The target is a lamin tail domain-containing protein from Halovenus salina, possibly just one domain of it.

Target sequence: MELQRSQSTKSTGMSKRQVHDLLLGDSDNLIFTIPNKPQLTGSANFAIENQDIGELKSGQYTQTFTDGGGSVTFNSSQSGSTRVIASSGTSQDTLNVTVFPEPAPTNVTANITELDLDEEYVKFNYTGKPVSTEGWKLHDEGQNYDFTFPRQILTSSDTVVITTNKTAESAVPDTDYRFNWSTDAYIWNNGGDIATLLDADGTFIDDLEK

Starting 76-residue minibinder: MSRDRNDQYVLNIDGEKVTADVKVEGGSIIIESIRDENGDVYFFFNQLYNPEDFEDNLEKLIEEITDLYREYIYDR

The site consists mostly of strands and loops. The binder's first strand pairs with the target around R178–N180, and its fourth with target N29–T33. Binding was never measured; all structures and outcomes here are computational predictions. Each trial alters the parent sequence, meaning the best design so far.

## Trial 1: R35→H

Q: Is the R35→H variant a predicted improvement over the parent sequence?

A: No, it's a step backward. Binder R35, on the third strand, hydrogen-bonds to the backbone of target R151. Histidine makes no steady contact, probably for lack of reach. The pose shifts, and binder V41 loses its backbone bond to target N29.

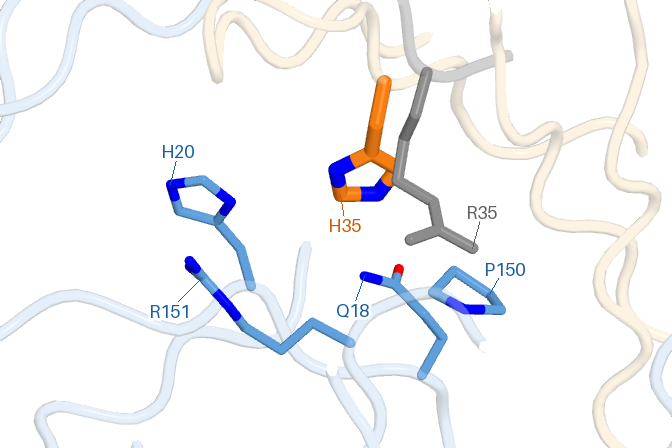
R35→H near target P150 and R151, with the old side chain gray, the new one orange and target residues blue. Dashes in these pictures mark polar contacts in a single prediction; the text goes by what most predictions agree on, which may be fewer bonds.

## Trial 2: L11→T + V41→M

Q: Could you say whether L11→T + V41→M is favourable for predicted binding?

A: No, it's highly unfavourable. In the parent sequence, binder L11 rests against target S182, and binder V41 pairs its backbone with target N29 and I31. The variant has no reliable placement. Methionine may suit the strand less than β-branched valine, but either substitution could be responsible.

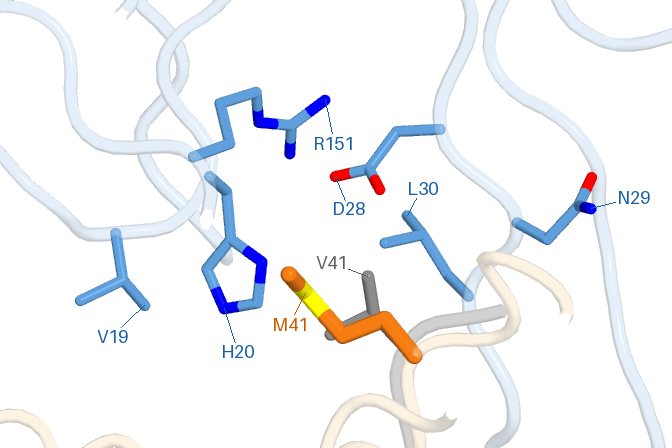
V41→M near target V19, N29 and L30.

## Trial 3: F45→V

Q: Does F45→V sacrifice predicted binding strength?

A: No, strength is roughly preserved. Binder F45, in a loop, only grazes the target around T33–P35, so its ring seems dispensable. Valine makes no steady contact, and the shifted pose loses the salt bridge from binder R76 to target D67. The parent sequence stays.

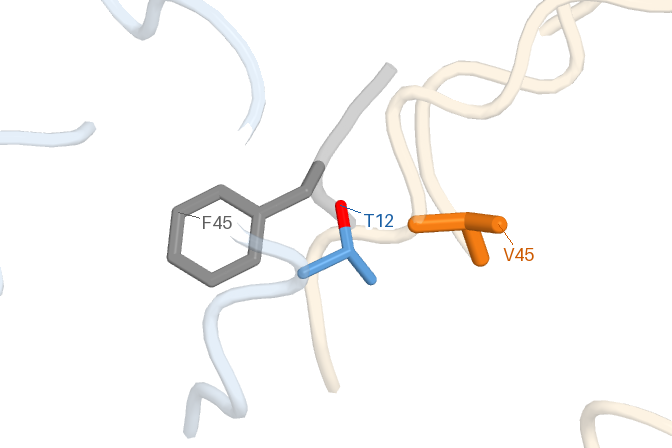
F45→V near target T12, with the old binder laid onto the new pose.

## Trial 4: Y42→E

Q: Does Y42→E damage modelled binding?

A: It does, severely. Binder Y42, on the fourth strand, lies against target I31. With glutamate, the complex becomes uncertain, plausibly because a charged carboxylate covers isoleucine poorly compared with an aromatic ring.

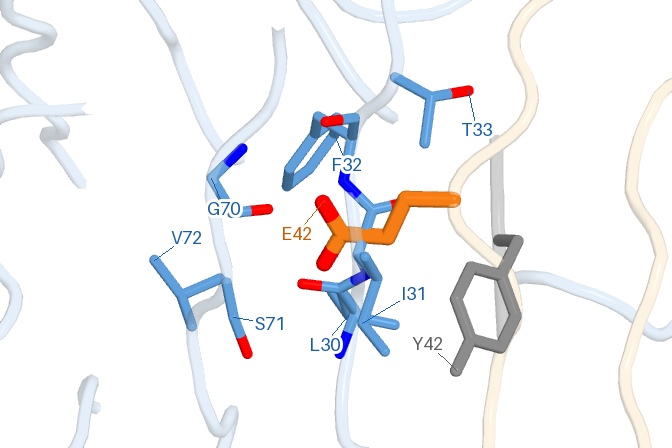
Y42→E near target I31 and T33, with the variant laid onto the earlier pose.

## Trial 5: N6→E

Q: Is N6→E expected to improve on the parent sequence?

A: No, it's a long step backward. Binder N6, on the first strand, sits against target Y177 and pairs its backbone with target R178. The variant finds no dependable pose. Glutamate's extra length may fit badly, and its charge may be repelled by nearby target D176.

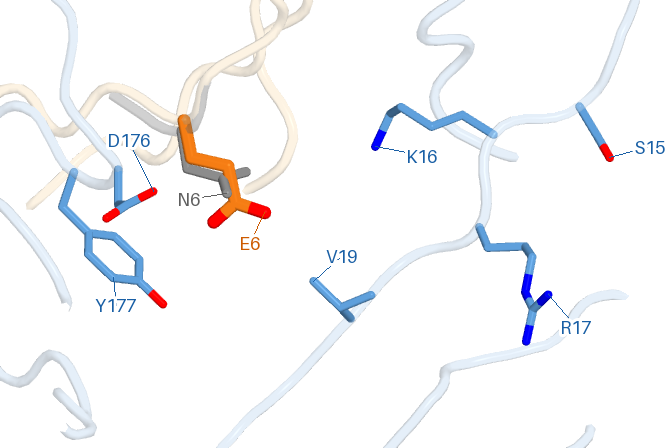
N6→E near target D176 and Y177.

## Trial 6: R5→F

Q: Would you call R5→F favourable for predicted binding?

A: No, strongly unfavourable. Binder R5, on the first strand, forms a salt bridge with target E169 and leans on target T175, despite the like charge of target R178 nearby. Phenylalanine cannot form that bridge, and no convincing pose emerges.

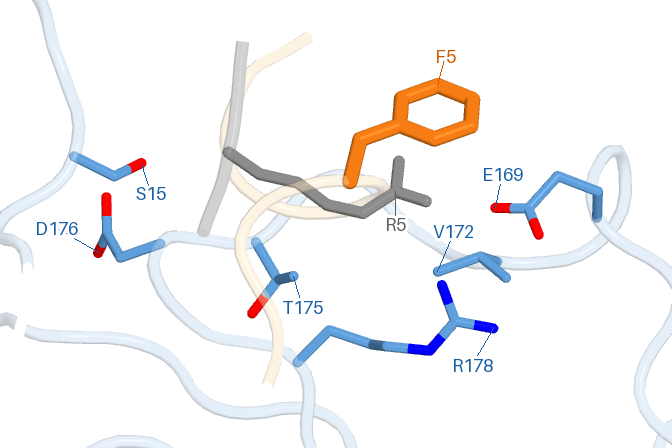
R5→F near target E169, T175 and R178, with the variant laid onto the earlier pose.

## Trial 7: R5→K

Q: Does R5→K cost predicted binding strength?

A: Yes, a great deal. Lysine keeps the positive charge, yet the binder's placement again becomes uncertain. Both replacements suggest that target E169 and T175 need arginine's reach and its flat guanidinium group, which offers several hydrogen bonds.

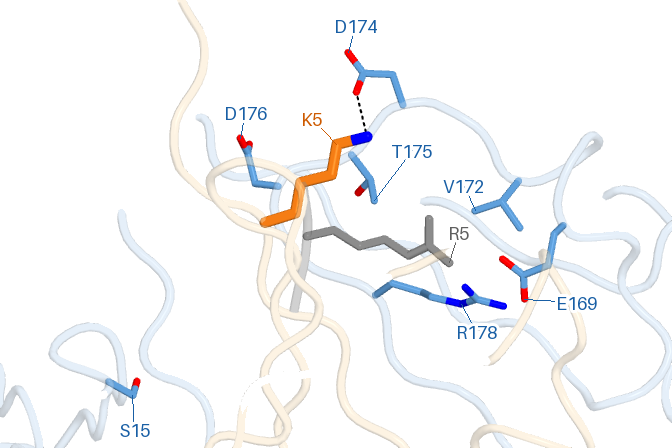
R5→K near target E169, T175 and R178.

## Trial 8: V10→P + F45→S

Q: Does V10→P + F45→S harm modelled binding?

A: It does, badly. Binder V10 nestles against target F147 and P150, while its backbone bonds to target N180 and S182. The variant has no trustworthy pose. Proline lacks the amide hydrogen used in strand pairing, making it the likelier cause, though serine at peripheral binder position 45 is not tested alone.

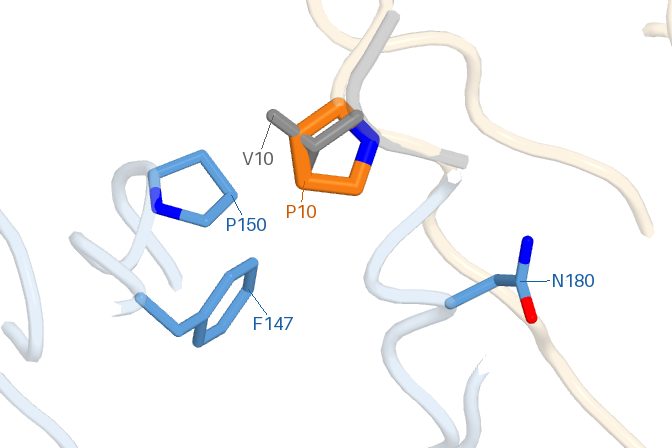
V10→P near target F147, P150 and N180, with the variant laid onto the earlier pose.

## Trial 9: V10→L + V41→I

Q: Is V10→L + V41→I a predicted advance on the parent sequence?

A: No, it's a setback. Binder L10 retains valine's contacts, but binder I41 merely brushes target I31, without the backbone bonds valine made. In the shifted pose, binder F43 leaves target L30 and binder Y72 leaves target P35. This hints at trouble with extra bulk at position 41, although the substitutions are not separated.

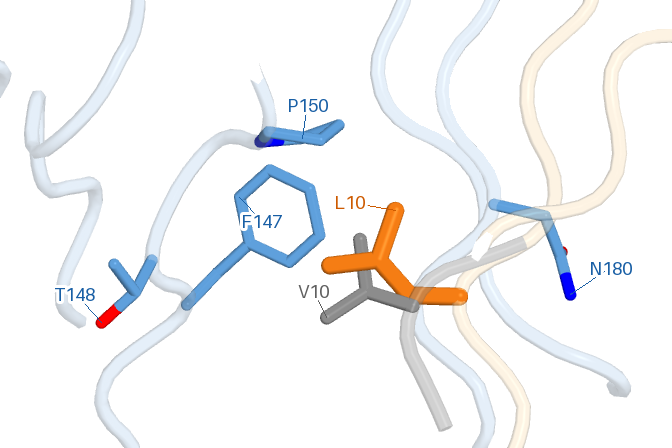
V10→L near target F147, P150 and N180.

## Trial 10: Y72→Q

Q: Is Y72→Q a favourable change for expected binding?

A: No, unfavourable. Binder Y72, on the helix, lies against target P35 and hydrogen-bonds to the backbone of target N36. The glutamine variant cannot be placed with confidence. Glutamine can hydrogen-bond too, so the ring's fit against proline may be what is missing.

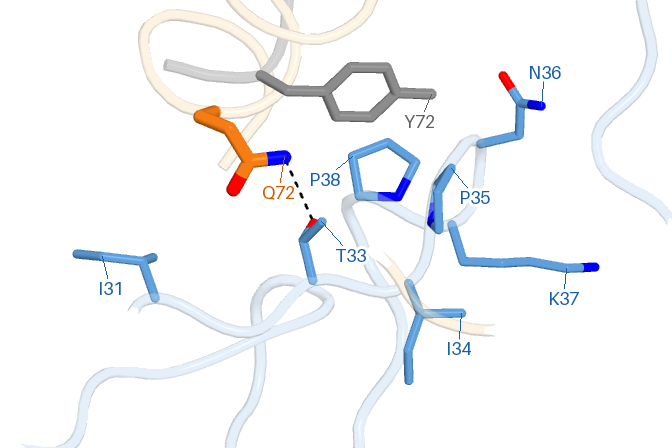
Y72→Q near target P35 and N36.

## Trial 11: K17→E + F43→Q

Q: Does K17→E + F43→Q give up predicted binding strength?

A: Yes, much of it. Binder K17, on the second strand, only skims target T148. Binder F43, however, settles against target H20, L30 and L95 and pairs its backbone with target I31 and T33. The variant lacks a reliable pose. Polar glutamine on this largely hydrophobic patch is the main suspect, though the charge reversal may contribute.

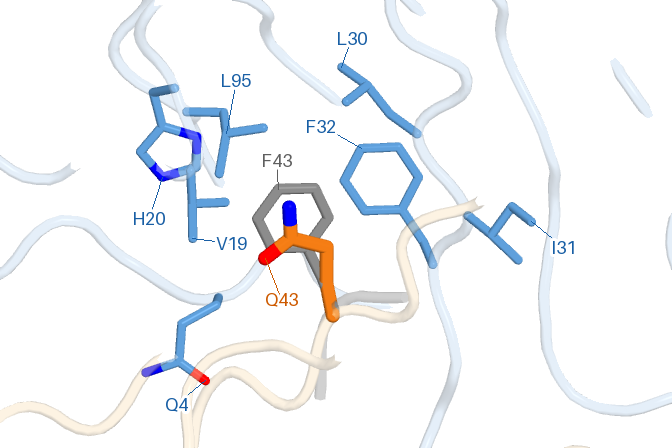
F43→Q near target H20, L30 and L95, with the variant laid onto the earlier pose.

## Trial 12: F45→T

Q: Does F45→T damage modelled binding?

A: It doesn't; predicted binding improves. Threonine replaces a lightly touching ring and makes no steady contact itself. As the pose shifts, binder R5 meets target D176 and binder D56 bonds to the backbone of target S170, while binder Y72 leaves target P35 and binder R76 loses its salt bridge.

Since similarly sized valine was neutral, threonine's hydroxyl may suit this loop, but the contacts do not establish why. F45→T joins the parent sequence.

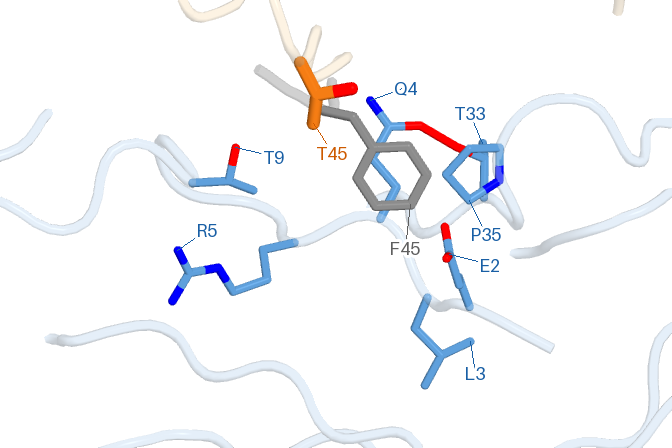
F45→T near target Q4, T33 and P35.

## Trial 13: F43→N + F44→S

Q: Is F43→N + F44→S a predicted improvement over the new parent sequence?

A: No, it's a major step backward. In the parent sequence, binder F43 rests on target H20, while neighbouring binder F44 has no steady contact. Making both small and polar leaves the complex uncertain. This again suggests a need for a hydrophobic side chain at 43, although losing F44 could disturb the binder's own fold.

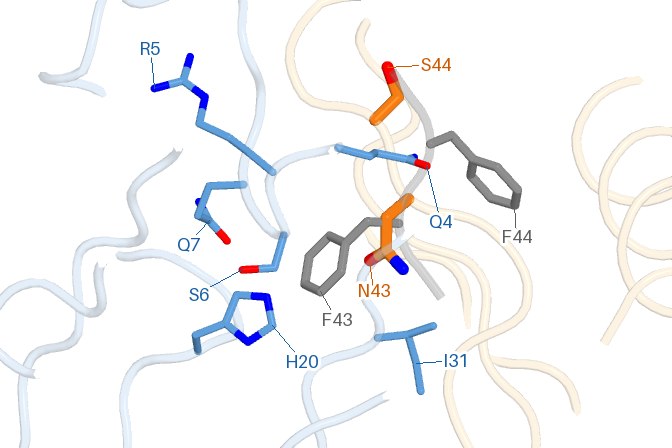
F43→N + F44→S near target H20 and I31, with the variant laid onto the earlier pose.

## Trial 14: N6→Q + R35→D

Q: Could you say whether N6→Q + R35→D favours predicted binding?

A: No, it's unfavourable. Binder N6 pairs its backbone with target D176 and R178 and sits against Y177; glutamine only grazes all three in a shifted pose. Binder D35 removes a like-charge pairing with target R151 but loses arginine's bond to that backbone. Length may matter at both positions, as earlier trials hint, though blame cannot be divided.

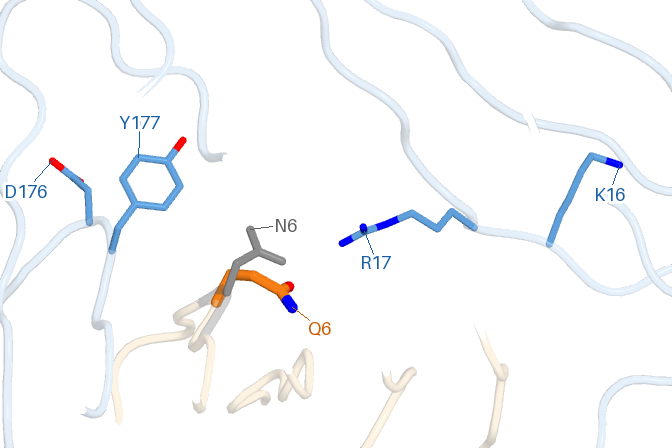
N6→Q near target D176 and Y177.

## Trial 15: K23→H + F44→H

Q: Does K23→H + F44→H sacrifice expected binding strength?

A: Yes, it does. Both histidines gain contacts where their predecessors had little or none: binder H23, on the second strand, with target K16, and binder H44 with target I31. But the pose moves, parting binder R5 from target D176 and binder R35 from target R151. The new contacts apparently fail to compensate.

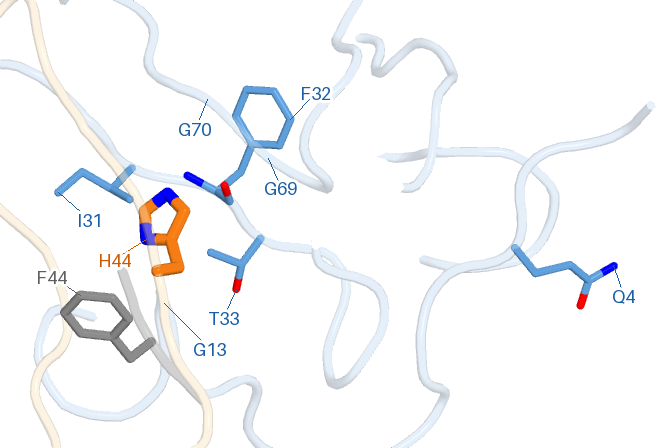
F44→H near target I31 and T33.

## Trial 16: Q8→I + N46→D

Q: Does Q8→I + N46→D hurt modelled binding?

A: It doesn't; predicted binding improves greatly. Binder Q8, on the first strand, hydrogen-bonds to target Q152 and the R151 backbone. Isoleucine gives up those bonds, but keeps the strand pairing and lies against target Y177 as well as F179. A hydrophobic, β-branched side chain plausibly suits both the rings and the strand.

In the binder's loop, N46 only skims target K10, whereas D46 hydrogen-bonds to target S6. The pose shifts, adding a backbone bond from binder F44 to target Q18 and dropping some contacts of binder R5, Y9 and D56. Neither substitution can be credited alone, and both are kept.

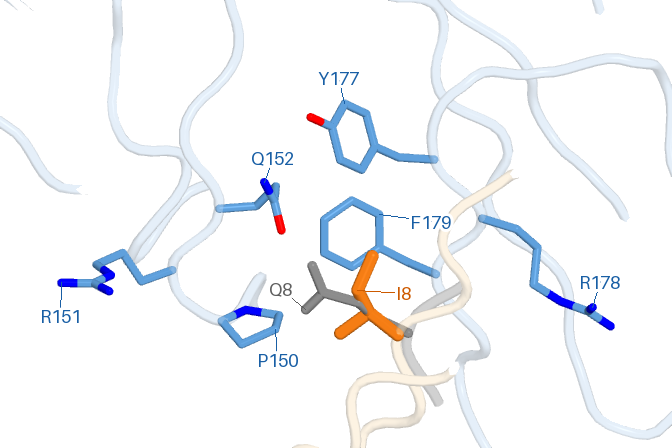
Q8→I near target Q152, Y177 and F179.

## What the target wants

The overall best design carries Q8→I + F45→T + N46→D. Its modelled interface is confident, and it is predicted to bind far better than the start.

Final sequence: MSRDRNDIYVLNIDGEKVTADVKVEGGSIIIESIRDENGDVYFFTDQLYNPEDFEDNLEKLIEEITDLYREYIYDR

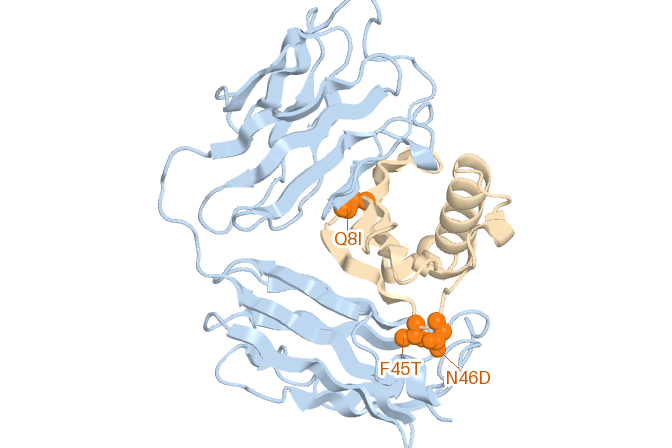
The final complex, with the target pale blue, the binder pale orange and the changed side chains as orange spheres.

The predictions favor two paired strands: binder positions 6, 8 and 10 along target D176–S182, and binder positions 41 and 43 along target N29–T33. They favor hydrophobic cover, with binder V10 on target F147 and P150, binder Y42 on target I31, binder F43 on target H20, L30 and L95, and binder Y72 on target P35.

Among the binder's polar residues, they favor R5 for target E169, R35 for the target R151 backbone, compact N6, and T45 in the loop. Binder I8 against the target's aromatics and binder D46 beside target S6 are favored as a pair.

They argue against lysine or phenylalanine at binder position 5, longer side chains at 6, shorter ones at 35, and polar replacements for the contacting rings. On the evidence of paired substitutions only, they also discourage proline at 10 and extra bulk at 41.